Engineer: The target is an ABM domain-containing protein from Alphaproteobacteria, and the site lies on a helical stretch and the strands beside it. The binder is a nanobody, numbered sequentially rather than by an antibody scheme.

Target sequence: MTTGSKAEVHVVAVLKARPGKGAALLEALEAIIPAVRREDGCIRYELTVDRADADRAVMLEVWRDEAALGRHETAAPFVSLAACFDELLAEPVALLKLQHRM

Starting nanobody: EVQLVESGGGLVQPGGSLTLSCAASGSTSSIILMAWYRQAPGKKRELVAGINSDDDEFYMDSVKGRFTISRDNAKNSVYLQMNSLRAEDTAVYYCAARTSEPYGALYWGQGTLVTVSS

This is the structural model for those sequences.
């Protein structure tokens, strides 16, 4: 793993569950993590939950480059998860694609 | 916005074949993936096959070797060739499209019923 590579894309994705759907959202996210971590170019793929709001999940991700992230977004694990978004999410995914600095 | 229209479903005997078609219209330049899902009675909707804008294809294990996804960019269409059909393939098949914006959005067709019965 190359620390500080300017090609790496850091991602913060915020997923806010509908009322009563927080546990189902976490289960769906957890289900794909092993497969996503095996994808070529996946450096980090971690699920966290807002300590103040159990319905707000946050994915913390690092991808080798834009191409690796692009393949992830159209790969089977994420595509399977995305089919659940209408049922599970209160609002669209809030996503930031970030460049690592320090 | 993207609109999707499926066609090609029907009744077929085990071992038979069907071709499903899905035509996309609207803001099709934003599409990054087209896929087929299916939902059998009493089951959750599941991903069957997909093809992205780079022509990378993927299939669920149970259909590998029997189903083939393809697309025609000039017609904004995707096809699912289903061969060696089994009773377990009976389901409503939905075309879906993912767009680059908004992130994570899936657009769905109305579905087309495939029944595999002797």
């Amino acid at each position: 793993m190359t620390t500080g590579s300017k090609a790496e894309v850091h991602v913060v994705a915020v997923l806010k569950a509908r009322p009563g759907k927080g546990a189902a959202l976490l289960e769906a996210l957890e289900a794909i993590i092993p497969a996503v971590r095996r994808e070529d170019g996946c450096i980090r793929y971690e699920l966290t939950v807002d300590r103040a709001d159990a319905d707000r999940a946050v994915m913390l991700e690092v991808w080798r480059d834009e191409a690796a992230l692009g393949r992830h977004e159209t790969a089977a694990p994420f595509v399977s998860l995305a089919a659940c978004f209408d049922e599970l999410l209160a609002e669209p995914v809030a996503l930031l694609k970030l460049q690592h600095r320090m | 916005e993207v609109q999707l229209v499926e066609s090609g479903g029907g009744l077929v005997q085990p071992g038979g074949s069907l071709t499903l078609s899905c035509a996309a219209s609207g803001s099709t330049s934003s599409i990054i993936l087209m896929a087929w899902y299916r939902q059998a009675p009493g089951k959750k909707r599941e991903l069957v096959a997909g093809i992205n804008s780079d022509d990378d294809e993927f299939y669920m294990d149970s259909v590998k070797g029997r189903f083939t996804i393809s697309r025609d960019n000039a017609k904004n269409s995707v096809y699912l060739q289903m061969n060696s059909l089994r009773a377990e393939d009976t389901a409503v098949y939905y075309c879906a499209a993912r767009t680059s914006e908004p992130y994570g959005a899936l657009y769905w067709g109305q579905g087309t019923l495939v029944t595999v019965s002797s």

Analyst: All the structures and binding effects here come from computation, not measurement. At the start, the nanobody's CDR1 and CDR2 loops cover target T74 to A76 and V79, CDR3 reaches target F78 and L95, and framework residues lie along the helix. Each round is compared with the parent, the best design so far.

Engineer: What does P102->Y in CDR3 do?

Analyst: Predicted affinity is far higher, and this becomes the parent. Proline has no steady contact, whereas tyrosine sits against target V11, E61, L69, H72, E73, F78 and L95, hydrogen bonding to E61 and H72. Binder Y103 also gains a bond to target E61 and reaches A13 and L15. The new ring seems to fill a partly polar pocket between helix and strands.

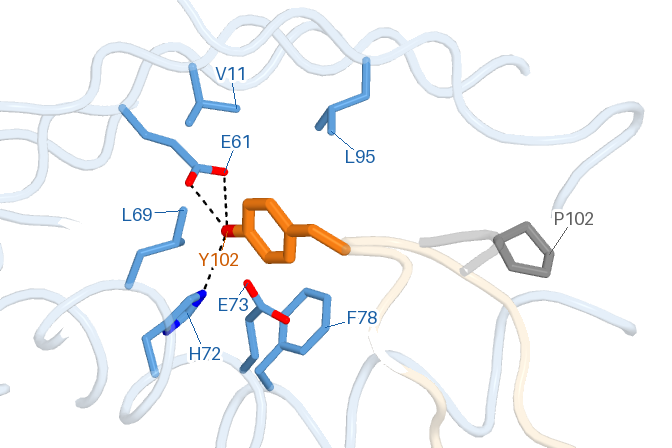
P102->Y, with the old binder laid onto the new pose, shows the old side chain in gray, the new in orange, and target residues including E61, H72 and F78 in blue. Each close-up shows one of several predicted models, with close polar atoms joined by dashes; some don't hold up in repeat predictions, and the text doesn't count them.

Engineer: What about L33->Y in CDR1 with Y103->I and L106->N in CDR3?

Analyst: That ranks far lower, and no reliable pose emerges. In the parent, binder L33 touches target T74 and V79, binder Y103 bonds to target E61, and binder L106 covers target A82 and A83. Disturbing any of these could be responsible.

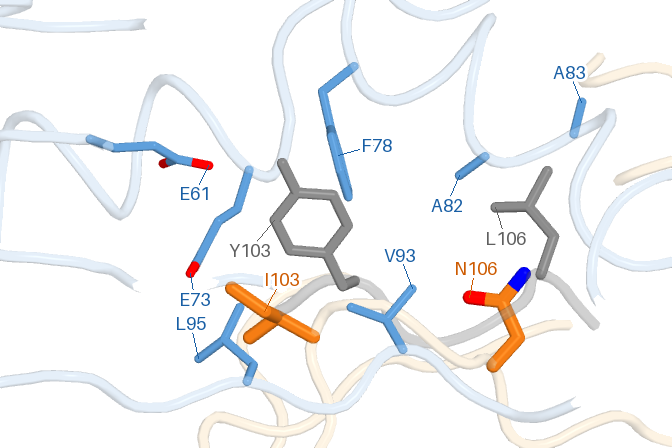
Y103->I and L106->N are shown with target residues including E61, F78, A82 and A83.

Engineer: And F58->N in CDR2?

Analyst: Computed binding goes down sharply. Phenylalanine rests on target A76 and V79, while asparagine only grazes T74, A75 and A76. A small polar amide is probably a poor cover for this nonpolar patch.

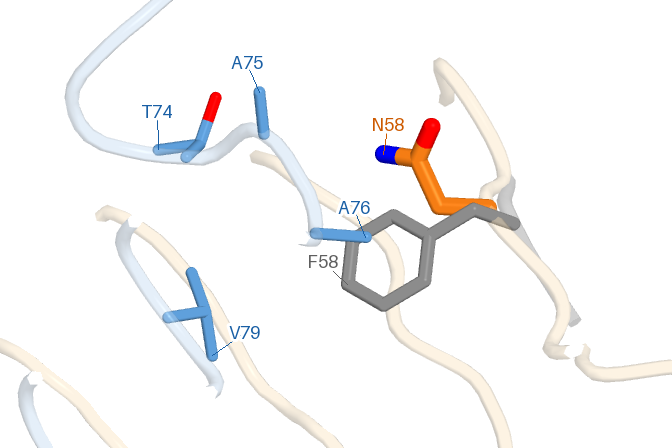
F58->N is shown beside target T74, A75, A76 and V79.

Engineer: How does F58->W compare?

Analyst: It ranks about level with the parent, so F58 stays. Tryptophan keeps target A76 and V79, adds A75 and hydrogen bonds to the backbone of T74. Either aromatic side chain appears to serve, and the added contacts bring no clear advantage.

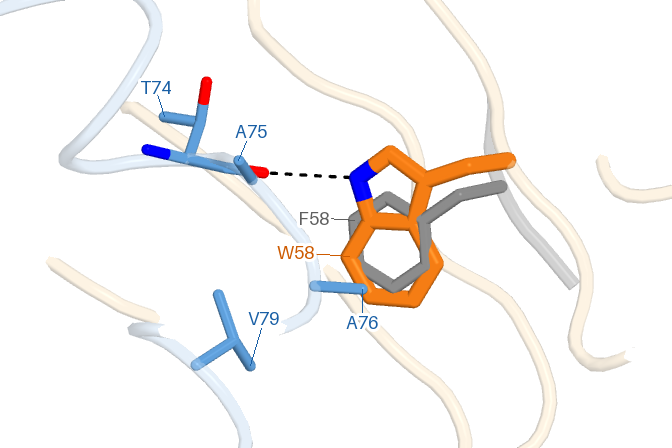
F58->W is shown beside target T74, A75, A76 and V79.

Engineer: What happens with Y103->R in CDR3?

Analyst: The predicted effect is strongly negative. Arginine forms salt bridges with target E61 and E73 but gives up the tyrosine's contacts with A13, L15, F85 and V93. Binder Y102 also loses its bond to target E61. Charge pairing apparently cannot repay the lost nonpolar packing and the disturbed neighbour.

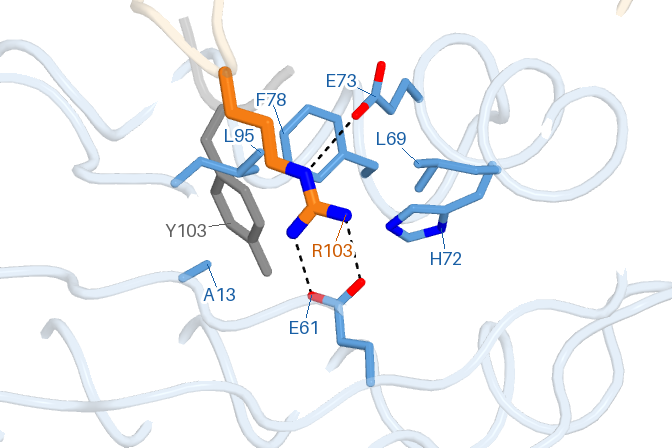
Y103->R appears among target residues including A13, E61, E73 and F78.

Engineer: Suppose F58->Q comes with S100->H and Y102->Q in CDR3.

Analyst: Predicted affinity is far lower, with no dependable placement of the binder. Its S100 only brushes target E73 in the parent, so losing the rings at binder positions 58 and 102 is the likelier cause, though this round cannot separate the mutations.

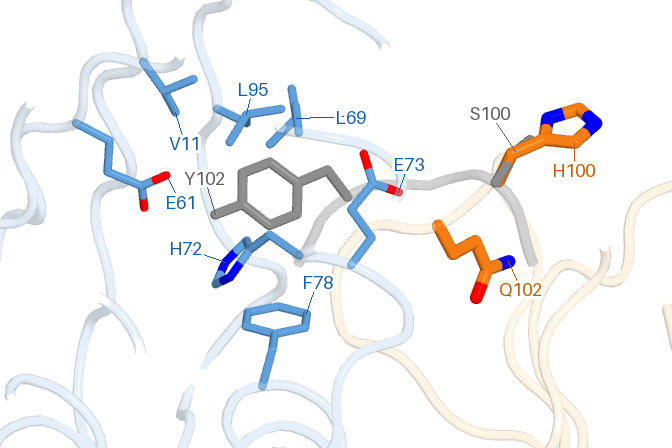
Y102->Q and S100->H are laid onto the parent's pose near target E61, H72 and E73.

Engineer: What does L33->F do in CDR1?

Analyst: It ranks lower. Phenylalanine touches target T74 and V79 just as leucine does. Elsewhere, binder R98 gains a salt bridge to target E73, and binder Y103 loses target L15. The extra bulk may shift the fit, but the contacts give no clear explanation.

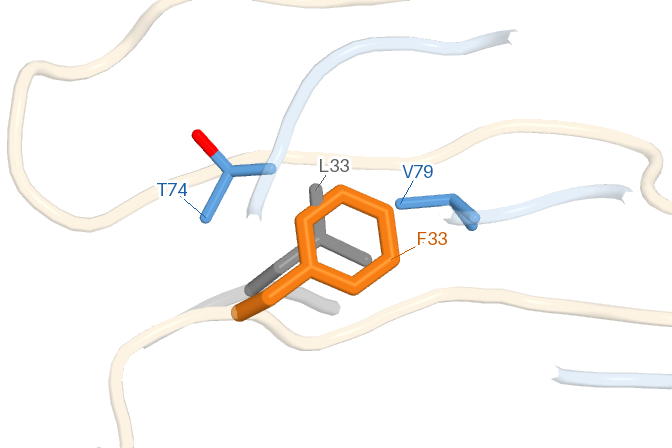
L33->F is shown against target T74 and V79.

Engineer: And Y102->F, which takes off the hydroxyl?

Analyst: Computed binding goes down a long way, and the pose becomes uncertain. Phenylalanine keeps the ring, but its side chain cannot make the tyrosine's hydrogen bonds to target E61 and H72. That suggests the polar tip matters for seating this ring in the pocket.

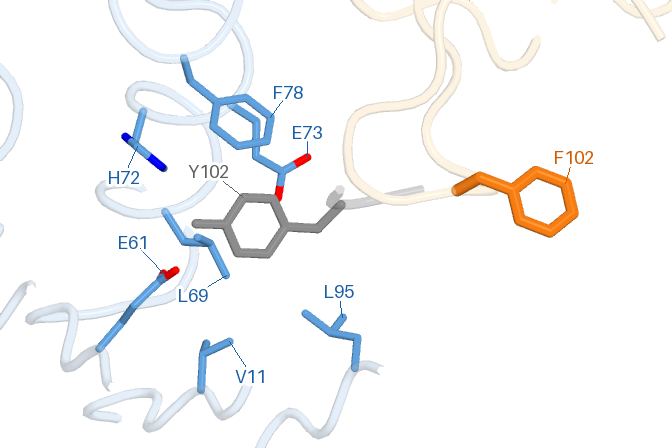
Y102->F is laid onto the parent's pose among target residues including E61, H72 and F78.

Engineer: How about I32->T, N52->Q and Y102->N, one in each CDR?

Analyst: The predicted effect is large and negative, leaving no trustworthy pose. In the parent, binder I32 and N52 both meet target T74, and binder Y102 fills the pocket. Asparagine is probably too short to replace that tyrosine, but the other mutations may contribute.

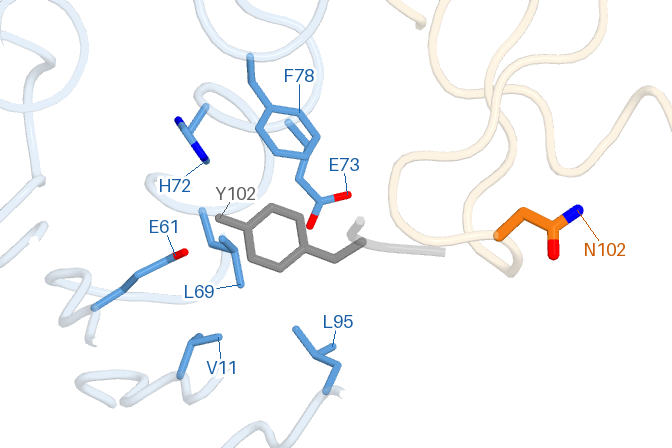
Y102->N is laid onto the parent's pose near target V11, E61, H72 and L95.

Engineer: What about N52->L alone, in CDR2?

Analyst: Predicted affinity is much lower. Leucine still touches target T74 but loses the asparagine's hydrogen bond to it. Binder L33 also comes off that threonine, and binder Y103 off target L15. Since the side chains are similar in size, the bond probably helps position the nanobody.

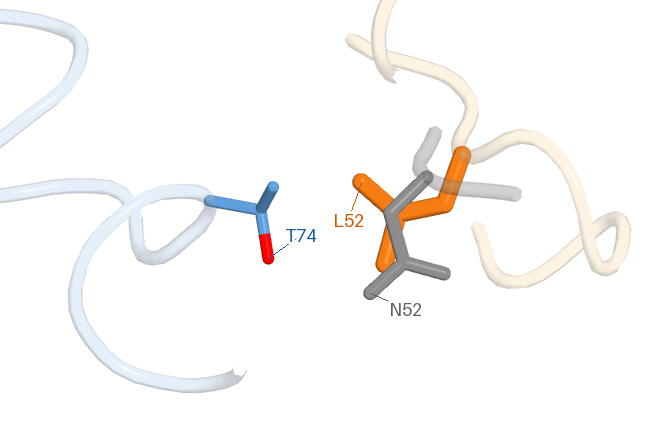
N52->L is shown next to target T74.

Engineer: Back in CDR1, how does L33->N fare?

Analyst: Computed binding goes down. Asparagine keeps target T74 but loses V79, and new contacts from binder L47 and F58 do not compensate. Together with the phenylalanine result, this suggests that position 33 suits a nonpolar side chain of moderate size.

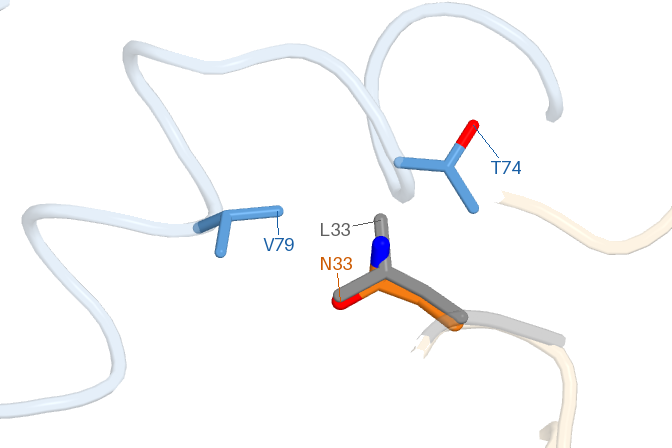
L33->N is shown against target T74 and V79.

Engineer: What follows from Y102->L?

Analyst: The variant ranks lower. Leucine touches target E73, L95 and K97, but lacks the tyrosine's bonds to E61 and H72 and its packing against V11, L69 and F78. It seems to leave the pocket unfilled. Why it costs less than phenylalanine is not evident from the contacts.

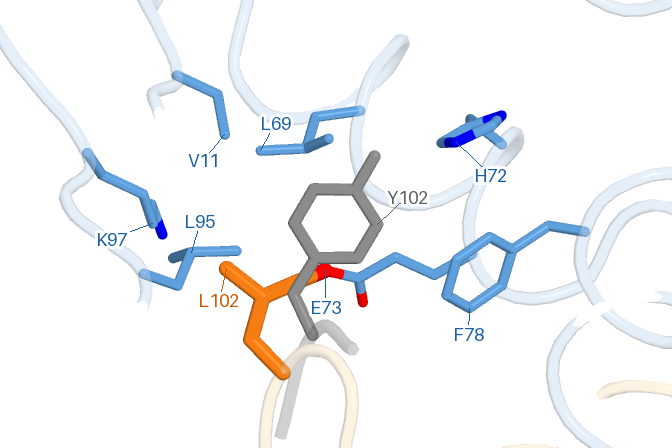
Y102->L appears with target residues including H72, E73, L95 and K97.

Engineer: And I32->L in CDR1 with R98->G and Y102->D in CDR3?

Analyst: Predicted affinity is far lower. Binder L32 only skims target T74, and neither G98 nor D102 holds a steady contact. Binder Y103 loses target A13, L15 and its bond to E61. Aspartate may be repelled by target E61 and E73, though its share of the loss is not isolated.

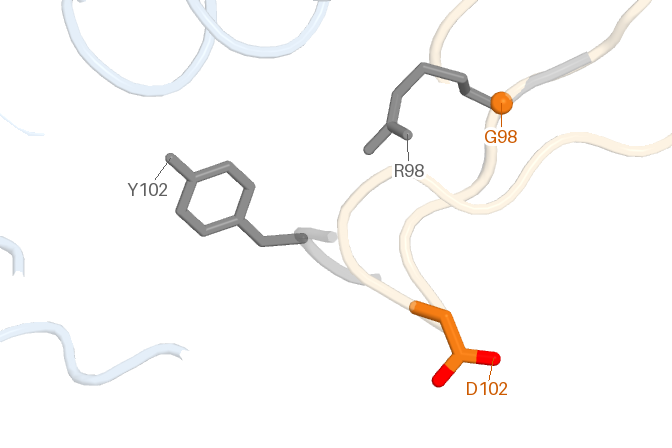
Y102->D and R98->G are shown with the old binder laid onto the new pose and no target residue near enough to draw.

Engineer: What does R98->L do by itself?

Analyst: The predicted effect is positive, and this is the new parent. Arginine bonds to the backbone of target E73 and lies against F78, while leucine hardly reaches E73. Binder L47 gains target S80. The contacts do not really explain the gain, though arginine may pay more for shedding water than its bond returns.

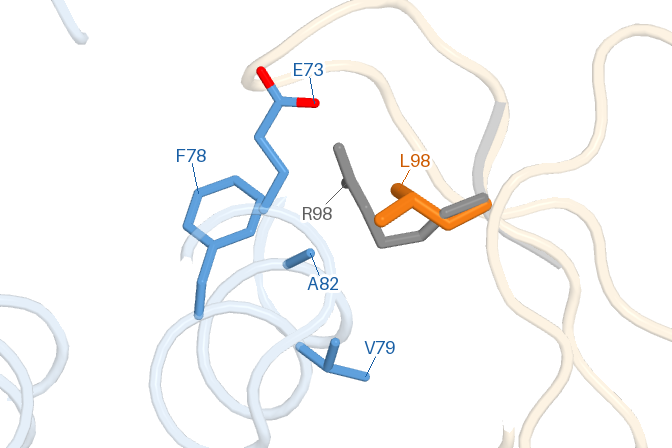
R98->L is shown with target E73, F78, V79 and A82.

Engineer: From there, what about S53->N and E57->I in CDR2, plus L98->I?

Analyst: Computed binding goes up, and all three mutations carry forward. Binder I98 now rests on target V79, and binder I32 gains target E73, although binder L106 loses target A83. Positions 53 and 57 have no steady target contact before or after. Isoleucine's branching may fit the helix better, but the CDR2 mutations could also help indirectly.

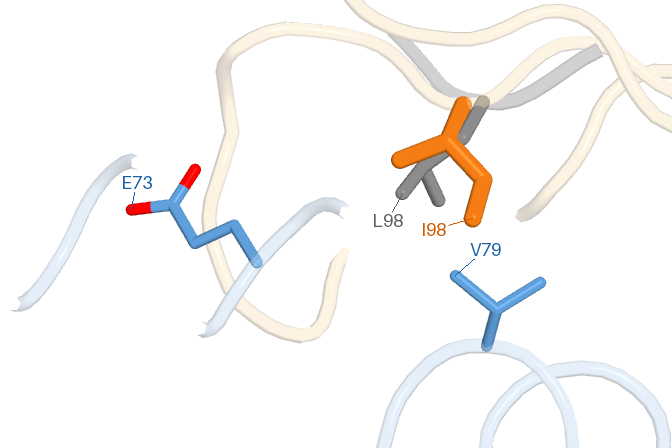
L98->I is shown beside target E73 and V79.

Engineer: How do L33->V, F58->I and L106->G fare together?

Analyst: That design ranks far lower. Binder V33 keeps target T74 and V79, but binder I58 trades target V79 for A75, and glycine gives up target A82. Binder Y102 also loses its bond to target E61. Shrinking several side chains plausibly loosens the whole fit, with no single mutation shown to be the cause.

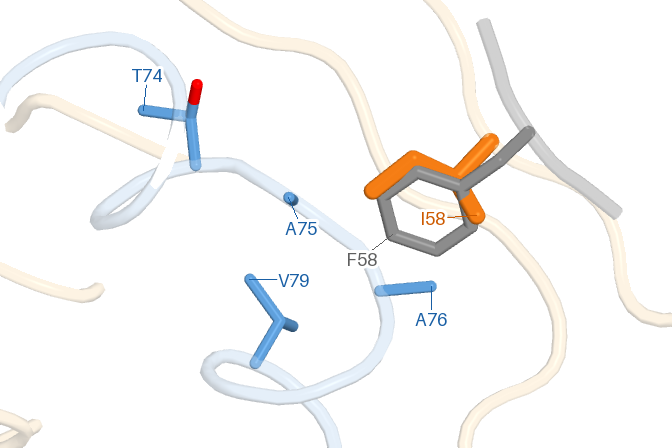
F58->I is shown beside target T74, A75, A76 and V79.

Engineer: And L106->Y in CDR3?

Analyst: The predicted effect is strongly negative. Tyrosine keeps the leucine's contact with target A82 and adds A83, yet binder I98 comes away from target V79. The larger ring may crowd this part of the helix and displace nearby packing.

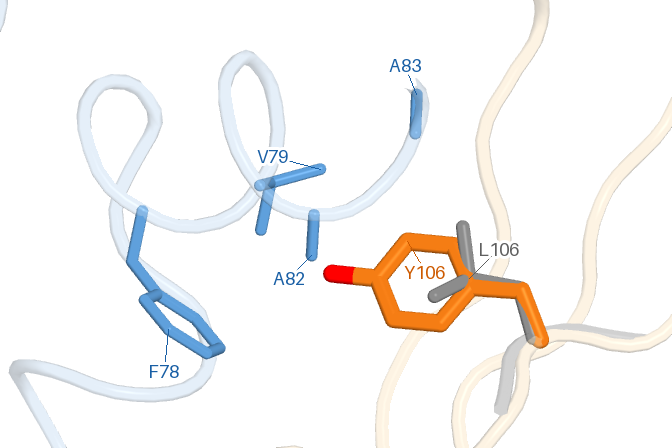
L106->Y appears with target F78, V79, A82 and A83.

Engineer: What about Y102->H?

Analyst: Predicted affinity is lower, so the parent stays. Histidine leaves the tyrosine's pocket and touches target P92 instead, while binder Y103 loses target A13 and its bond to E61. Histidine is both aromatic and polar, but may be too short to reach the same partners.

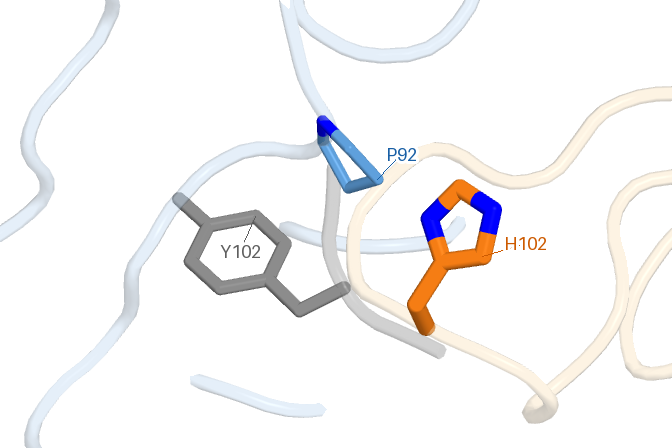
Y102->H is shown near target P92, with the old binder laid onto the new pose.

Engineer: Which design ranks highest overall?

Analyst: The one carrying S53->N, E57->I, R98->I and P102->Y relative to the start. It ranks far higher than the starting nanobody, and its interface is predicted with confidence.

Its sequence: EVQLVESGGGLVQPGGSLTLSCAASGSTSSIILMAWYRQAPGKKRELVAGINNDDDIFYMDSVKGRFTISRDNAKNSVYLQMNSLRAEDTAVYYCAAITSEYYGALYWGQGTLVTVSS

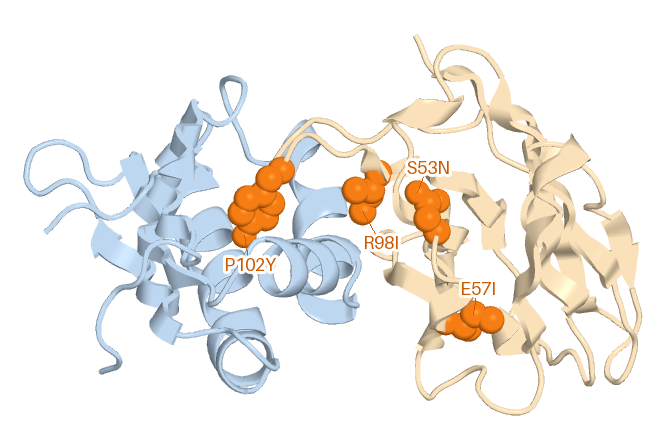
The whole final complex shows the target in pale blue, the binder in pale orange and the side chains that differ from the start as orange spheres.

Engineer: So what does this target want from a binder?

Analyst: The predictions favor tyrosines at binder positions 102 and 103, with both rings against target F78 and L95. Both bond to target E61, and binder Y102 also bonds to target H72. Along the helix, they favor binder N52 for its bond to target T74, phenylalanine or tryptophan at binder 58, and medium aliphatic side chains in binder L33, I98 and L106. Framework Y37, L47 and W108 support that surface, though no round varies them.

They disfavor replacing either tyrosine, even with phenylalanine at 102 or a salt-bridging arginine at 103. They also count against asparagine at binder 33 or 58, leucine at 52, and bulky rings at 33 or 106. An added contact alone is no reason to expect higher affinity, especially when it costs a neighbour its fit.